# Side-chain changes in a nanobody designed against an SIS domain protein

The target was an SIS domain-containing protein from Candidatus Koribacter versatilis.

Target sequence: MCQAIGRKLDSTRKETVMATAVYFNPVRTQFDWHRRIVDSLGLHFVATASVTETLHFMEEKFVSLVLLSNSGGYGLEDAAFPIKARHTDTKVVVLASNQAPDRLPDHVDAWICVADHEDIVRERLRAFAGSEVAVS

Starting nanobody, numbered sequentially: QVQLAETGGGLVQPGGARTLSCAASESLFNFFSMGWYRQAPGKPRELVAEIWRSGRAYYGDSLKGRFTISRDNAANTVNLQMNNLAPEDTALYYCNALGLEDDTVQDYWGQGTQVTVSS

Modelled complex:
């Protein structure tokens, strides 16, 4: 019989580290909506309050996605640049209530309008959800 | 080889005020951000304040508006004004900076300056 890898592993669990999405939130606004969206993608959710905190967290955990807010009270490129400069494979996505500019800000991978229905926002973010990282 | 030097620590009475200063060995404009972190014995290091090159400042959650970070370009320092100090503010305070070196983001740390609040 074909032994499915999953069947044999039912008695020996494969350890998988879920990717993390970081919500950059230096002005400490509410993030219940952001957490709900990220949770529904199967990612761990973390909010951070500074670029230094974000970079240190990313050195300790697998972060596949960083979420910025166009209304978050900071310059988008100022936040995105140091993250991308140190972690080039991490996707940096702006969540905004308005439509994207003609060109994306530097170091930003996507602009997602949050005025759409939550299911649509979730599907757009799914393209940037990270993959599982196996640990030994 | 960026060096950060903290000054201004010491013993202070509850309700008192103190200003910490961080001198950088390079121009402050070389850094994306500079800031202050603190660590009390047995506790994790936590953000106190940071100031970005743009001039925007951000503060840690536990400060309740008592602290102000500012940049003095003429003195080439980043300063932390601390008011209404309480025993829970007792900690080792570290200066931190983020900069670019050869297209790589580097973080730099001072040795720390102790602030002790006791009656």
């Amino acid at each position: 019989m074909c032994q499915a890898i999953g069947r044999k592993l039912d008695s020996t669990r494969k350890e998988t580290v879920m990717a993390t999405a970081v919500y950059f939130n230096p002005v400490r606004t509410q993030f219940d909506w952001h957490r709900r969206i990220v949770d529904s993608l199967g990612l761990h959710f973390v909010a951070t309050a500074s670029v230094t905190e974000t970079l240190h967290f990313m050195e300790e955990k697998f972060v596949s996605l960083v979420l910025l807010s166009n209304s978050g009270g900071y310059g988008l490129e100022d936040a995105a640049f140091p993250i991308k400069a140190r972690h080039t494979d991490t996707k940096v996505v702006v969540l905004a209530s308005n439509q994207a500019p003609d060109r994306l800000p530097d170091h930003v991978d996507a602009w997602i309008c949050v005025a759409d229905h939550e299911d649509i926002v979730r599907e757009r973010l799914r393209a940037f959800a990270g993959s599982e990282v196996a640990v030994s | 080889q960026v060096q950060l030097a903290e000054t201004g620590g010491g013993l202070v009475q509850p309700g008192g005020a103190r200003t910490l200063s961080c001198a950088a060995s390079e121009s402050l404009f070389n850094f994306f951000s500079m800031g202050w972190y603190r660590q009390a014995p047995g506790k994790p290091r936590e953000l106190v304040a940071e100031i970005w090159r743009s001039g925007r400042a951000y503060y840690g959650d536990s400060l309740k508006g008592r602290f102000t970070i500012s940049r003095d370009n003429a003195a080439n320092t980043v300063n932390l004004q601390m008011n209404n100090l309480a025993p829970e503010d007792t900690a080792l305070y570290y200066c931190n900076a983020l900069g670019l070196e050869d297209d790589t983001v580097q973080d730099y740390w001072g040795q720390g300056t102790q602030v002790t609040v006791s009656s």

All structures and binding outcomes were computed, not measured, and may be mistaken.

## The three binder loops

The first variant changed Tyr58 to Phe in CDR2, and Val105 to Ile and Asp107 to Glu in CDR3. Predicted binding was better than that of the starting design, and it became the incumbent. A credible pose emerged where there had been none. Phe58 packed against target Pro26, Val27 and Tyr74. Ile105 lay against target Pro82, Ala85 and Arg86, hydrogen-bonding to the last through its backbone, and Glu107 hydrogen-bonded to target His56. Greater hydrophobicity and reach may both have helped.

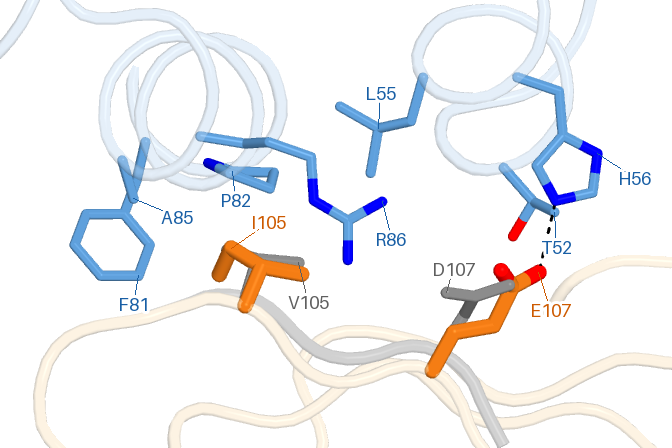
Val105 to Ile and Asp107 to Glu near target His56, Pro82 and Arg86, with old side chains gray, new ones orange and target residues blue. Throughout, dashed lines are the polar contacts of just the one model drawn; the discussion ignores those that don't recur across predictions.

Changing Phe32 to His in CDR1, with Trp52 to Leu and Ala57 to Thr in CDR2, severely impaired predicted binding. No reliable pose remained. Phe32 had touched target Phe81, Trp52 had covered target Phe24, Val51, Tyr74, Asp78 and Ala79, and Ala57 had lacked a steady partner. Blame could not be divided among the three.

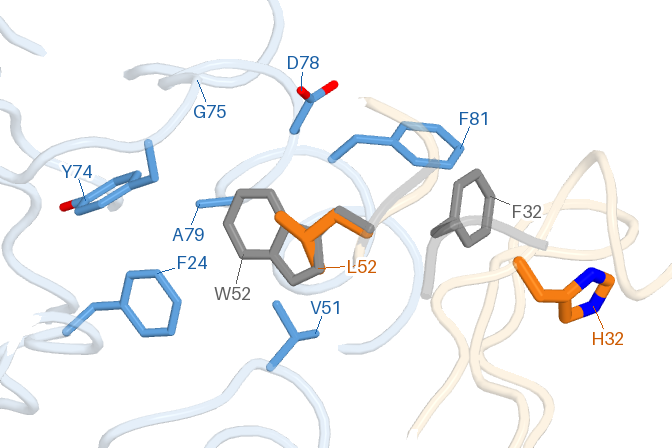
Trp52 to Leu and Phe32 to His, overlaid on the earlier pose, near target Val51, Tyr74 and Phe81.

A variant with Ser33 to Lys, Tyr59 to Arg and Gln106 to Arg greatly reduced modelled binding, leaving no dependable pose. In the incumbent, Ser33 made no stable contact, the Tyr59 backbone bonded to target Arg28, and Gln106 grazed target Arg86. Added positive charge near two target arginines may have been repulsive.

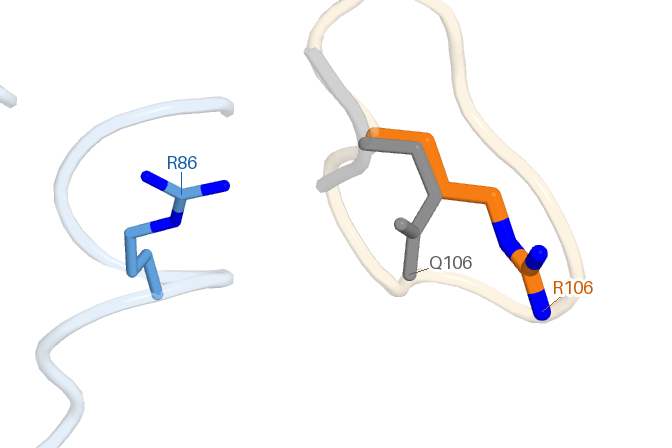
Gln106 to Arg, overlaid on the earlier pose, beside target Arg86.

Between the incumbent and a variant with Arg53 to Lys and Ser54 to His, the predicted better binder was the incumbent, by far. The variant could not be placed with confidence. Arg53 had lacked a steady partner and Ser54 had only brushed target Asp78, so the contacts did not explain the loss.

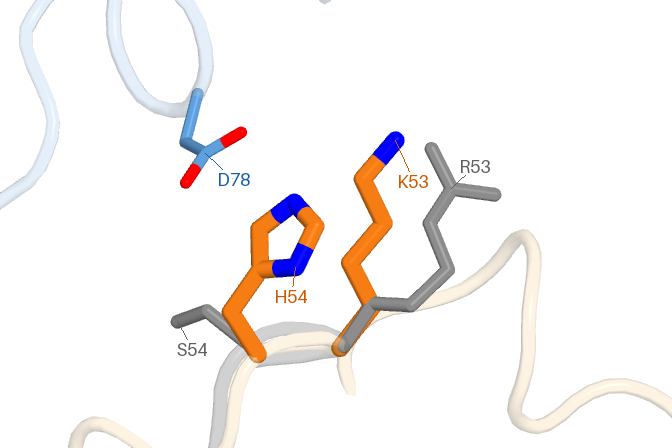
Arg53 to Lys and Ser54 to His, overlaid on the earlier pose, near target Asp78.

After Phe58 to Tyr, Leu98 to Val and Ile105 to Val, computed binding was far worse than the incumbent's, and the pose became uncertain. Two changes restored starting residues, while the third shortened a CDR3 side chain that had packed against target Val51. Smaller aliphatic groups and an added hydroxyl plausibly weakened the nonpolar fit.

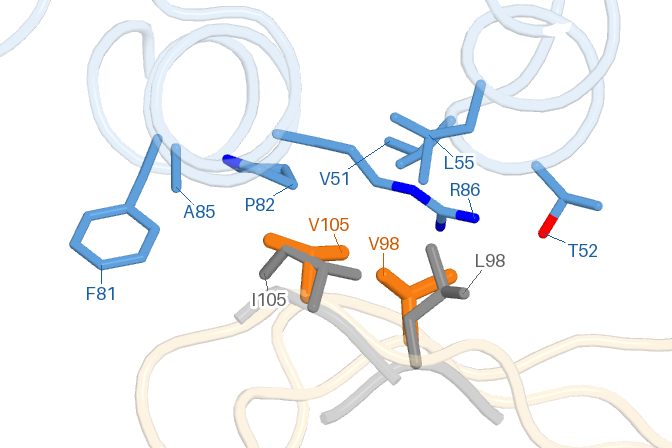
Ile105 to Val and Leu98 to Val near target Val51, Leu55, Pro82 and Arg86.

## Around target Val51 and Asp78

CDR2 was next altered by Trp52 to Leu, Ser54 to His and Arg56 to Asn. A large enhancement of predicted binding followed, making this variant the incumbent. Leu52 retained only target Asp78 among the tryptophan's partners, but His54 packed against that aspartate and hydrogen-bonded to it through both side chain and backbone. Asn56 kept the bond to the target Gly73 backbone and added packing on target Tyr74. Binder Glu50 gained contacts with target Val51 and Thr52.

Removing the bulky indole may have let the loop settle closer. Leu52 and His54 had each appeared in a losing variant, so their effects evidently depended on the accompanying changes.

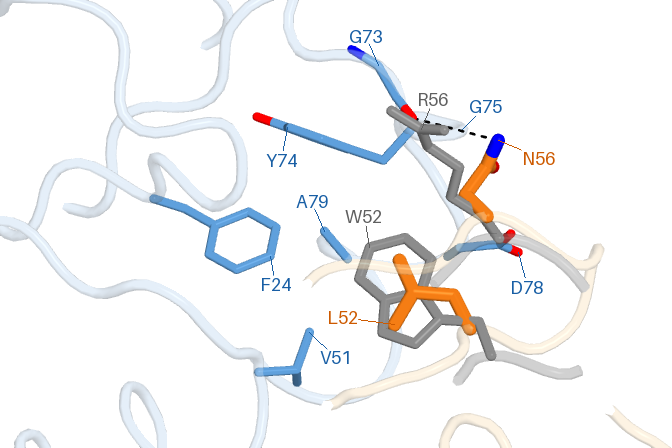
Trp52 to Leu and Arg56 to Asn near target Val51, Gly73, Tyr74 and Asp78.

The variant carrying Leu98 to Tyr and Thr104 to Met sharply reduced predicted binding and had no settled pose. Leu98 had rested against target Val51 and Leu55, whereas Thr104 had no consistent contact. Crowding by the aromatic ring was therefore the likelier cause, although it was not tested alone.

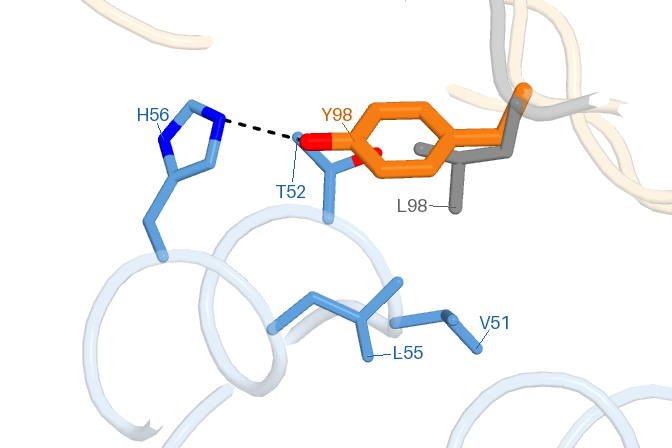
Leu98 to Tyr near target Val51, Thr52, Leu55 and His56.

Compared with a variant bearing Glu50 to Phe and Phe58 to Met, the incumbent was expected to bind much better. The variant lacked a trustworthy pose. Glu50 had accepted hydrogen bonds from the backbone of target Val51 and Thr52, which phenylalanine cannot do. Methionine also removed the flat ring that had met target Pro26, Val27, Gly73 and Tyr74.

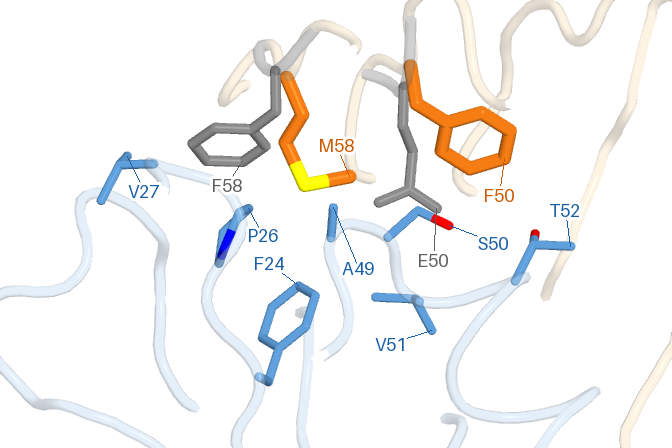
Phe58 to Met and Glu50 to Phe, overlaid on the earlier pose, near target Pro26, Val51 and Thr52.

With Phe32 to Tyr and Ser33 to Val, modelled binding was better than the incumbent's, and both changes were carried forward. Tyr32 extended its packing from target Phe81 to Pro82 and Ala85. Val33 packed against target Val51, where serine had only skimmed target Thr52. The pose shifted: binder Leu52 reached target Val51 and Ala79, and Glu50 gained a bond to target Thr52, while framework Tyr37 and Leu47 lost contacts. Fuller coverage of nonpolar surface probably outweighed those losses.

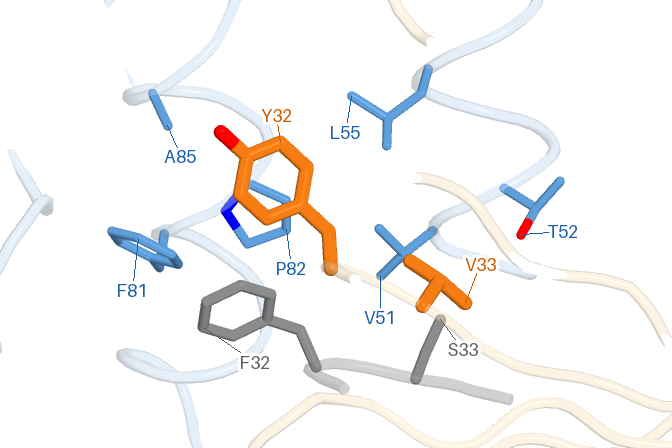
Phe32 to Tyr and Ser33 to Val near target Val51, Phe81, Pro82 and Ala85.

## Near target Phe81 and Arg86

Changing Arg53 to Lys, Ala57 to Thr and Thr104 to Glu greatly impaired computed binding. Arg53 had by now come to lie against target Phe81, but lysine merely grazed target Asp78. Glu104 lost threonine's faint contact with target Arg86, and position 57 still had no steady partner. As the pose moved, framework contacts returned, but binder Tyr32 left target Pro82 and Leu52 left target Val51 and Ala79.

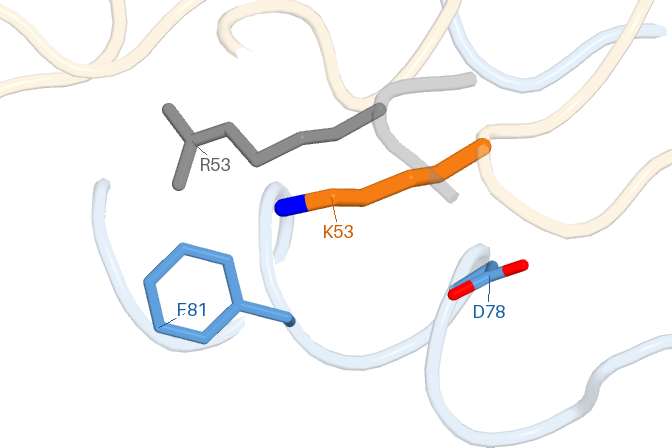
Arg53 to Lys, from the three-change variant, near target Asp78 and Phe81.

A variant with only Arg53 to Lys and Thr104 to Glu also reduced predicted binding, though less severely. The Phe81 contact and the same Leu52 packing were again lost, and Glu104 formed no salt bridge with target Arg86. Arginine's flat guanidinium group may suit an aromatic neighbour better than lysine does. The comparison implicated Thr57 in the preceding variant's extra cost, though not through any direct contact.

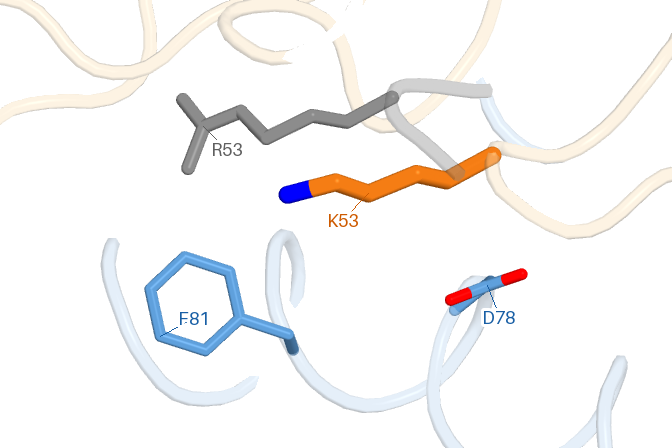
Arg53 to Lys, from the two-change variant, near target Asp78 and Phe81.

Of the incumbent and a variant with Asn56 to Met and Ile105 to Leu, the predictions strongly preferred the incumbent. Asn56 had hydrogen-bonded to target Asp78 and the Gly75 backbone, whereas methionine kept only the packing on target Tyr74. In the shifted pose, Leu105 stayed with target Arg86 but exchanged target Leu55 and Glu59 for Pro82. The lost polar network offered the readiest explanation, though altered branching at 105 may have contributed.

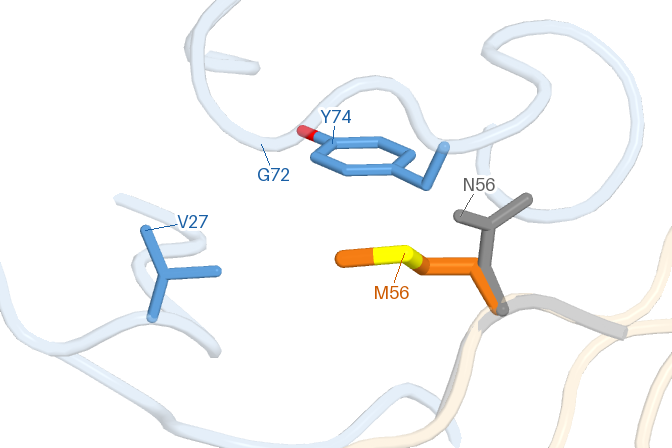
Asn56 to Met, with the old binder overlaid on the new pose, near target Val27, Gly72 and Tyr74.

## Across the helical face and neighbouring loops

After Tyr59 to Thr, Leu98 to Asp and Thr104 to Arg, expected binding was far below the incumbent's, with no reliable pose. Tyr59 had bonded to target Arg28 through its backbone, which threonine could in principle preserve. More probably, Asp98 put a charge where leucine had packed against target Thr52, or Arg104 repelled nearby target Arg86.

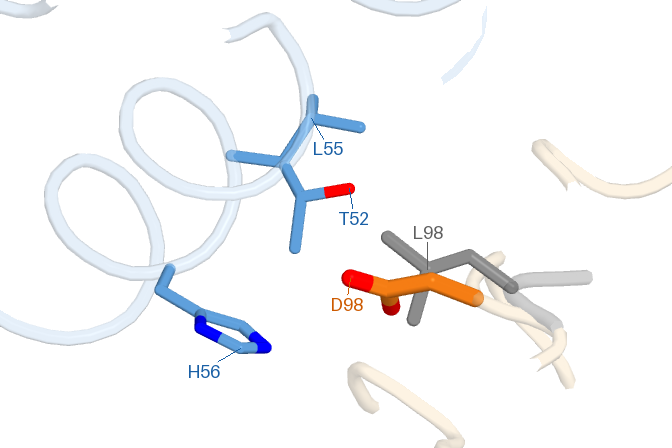
Leu98 to Asp, overlaid on the earlier pose, near target Thr52, Leu55 and His56.

Changing His54 to Tyr, Phe58 to Asp and Leu98 to Tyr heavily impaired predicted binding, and no convincing pose was found. Phe58 had nestled among target Phe24, Pro26, Val51 and Tyr74, a poor setting for a carboxylate. The tyrosines also added bulk where His54 had met target Asp78 and Leu98 had met target Thr52.

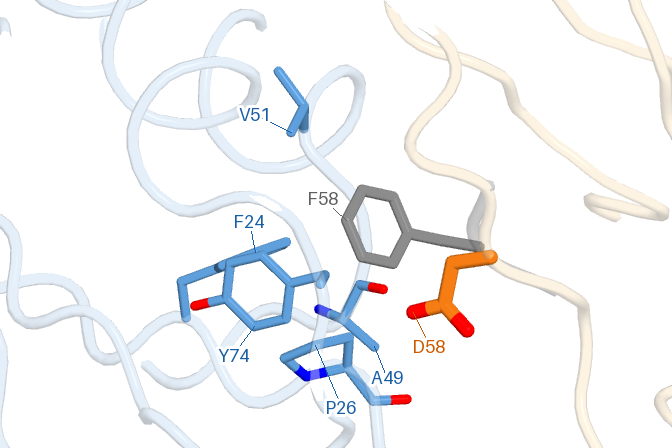
Phe58 to Asp, overlaid on the earlier pose, near target Phe24, Pro26, Val51 and Tyr74.

The variant with Tyr32 to His and Asp103 to Ala did essentially nothing to modelled binding, and the incumbent was retained. His32 touched target Phe81 but not Pro82 or Ala85, and position 103 lost its backbone bond to target Arg86. Binder Asn56 also lost its bonds to target Asp78, and Leu52 its packing on target Val51. Renewed framework contacts from Tyr37 and Leu47 may have compensated.

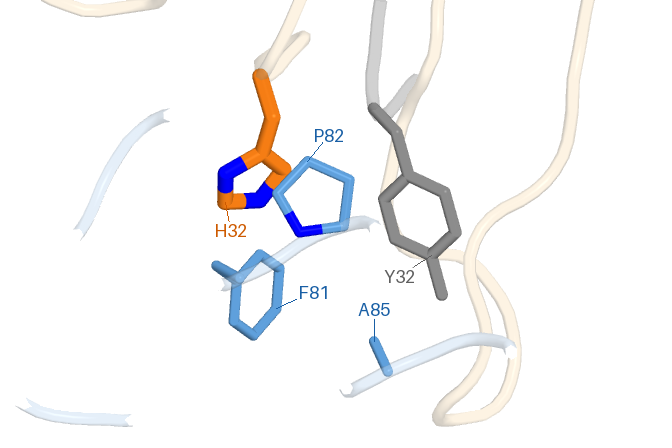
Tyr32 to His near target Phe81, Pro82 and Ala85.

Set against a variant with His54 to Lys, Asn56 to Met and Phe58 to Tyr, the incumbent was by far the better predicted binder. The variant had no secure pose. It replaced two residues that had engaged target Asp78 and brought a hydroxyl to the largely nonpolar site at 58. Any of these could have been responsible.

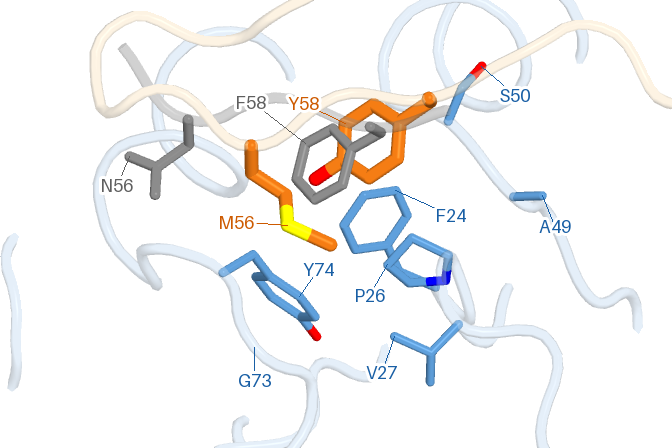
Phe58 to Tyr and Asn56 to Met near target Phe24, Pro26, Gly73 and Tyr74.

## The interface as a whole

The best design combined the changes of the first, sixth and ninth variants. It had a confidently modelled interface and was predicted to bind far better than the start.

Final sequence: QVQLAETGGGLVQPGGARTLSCAASESLFNFYVMGWYRQAPGKPRELVAEILRHGNAFYGDSLKGRFTISRDNAANTVNLQMNNLAPEDTALYYCNALGLEDDTIQEYWGQGTQVTVSS

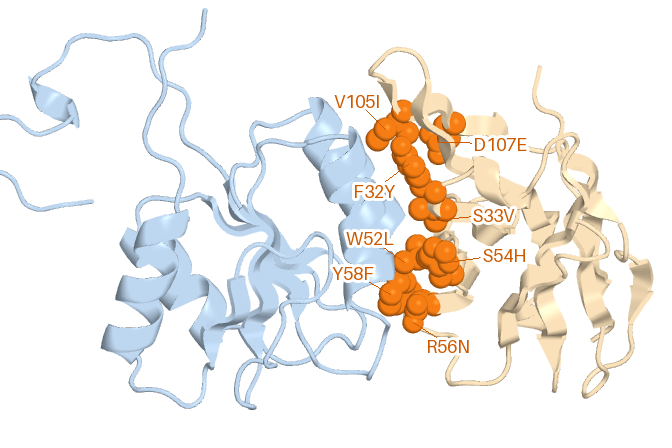
The final complex, with the target pale blue, the binder pale orange and side chains differing from the start as orange spheres.

Because changes came in groups, the preferences at individual positions remained inferences. The predictions favored nonpolar packing around target Val51, supplied by binder Val33, Leu52 and Phe58, the last also meeting target Phe24, Pro26 and Tyr74. Beside this patch they favored hydrogen-bonding groups: Glu50 for the backbone of target Val51 and Thr52, and Asn56 with the backbone of His54 and Gly55 for target Asp78.

Along the target helices, they favored a ring at binder position 32 and arginine at 53 against target Phe81, leucine at 98 against target Thr52, isoleucine at 105 against target Leu55, Glu59 and Arg86, and glutamate at 107 for target His56. Framework Asp61 supplied a salt bridge to target Arg28.

The predictions disfavored variants that replaced Phe58 or Leu98, put nonpolar side chains at 50 or 56, or introduced Lys53 or Thr57. They also went against variants that added positive charge near target Arg28 and Arg86.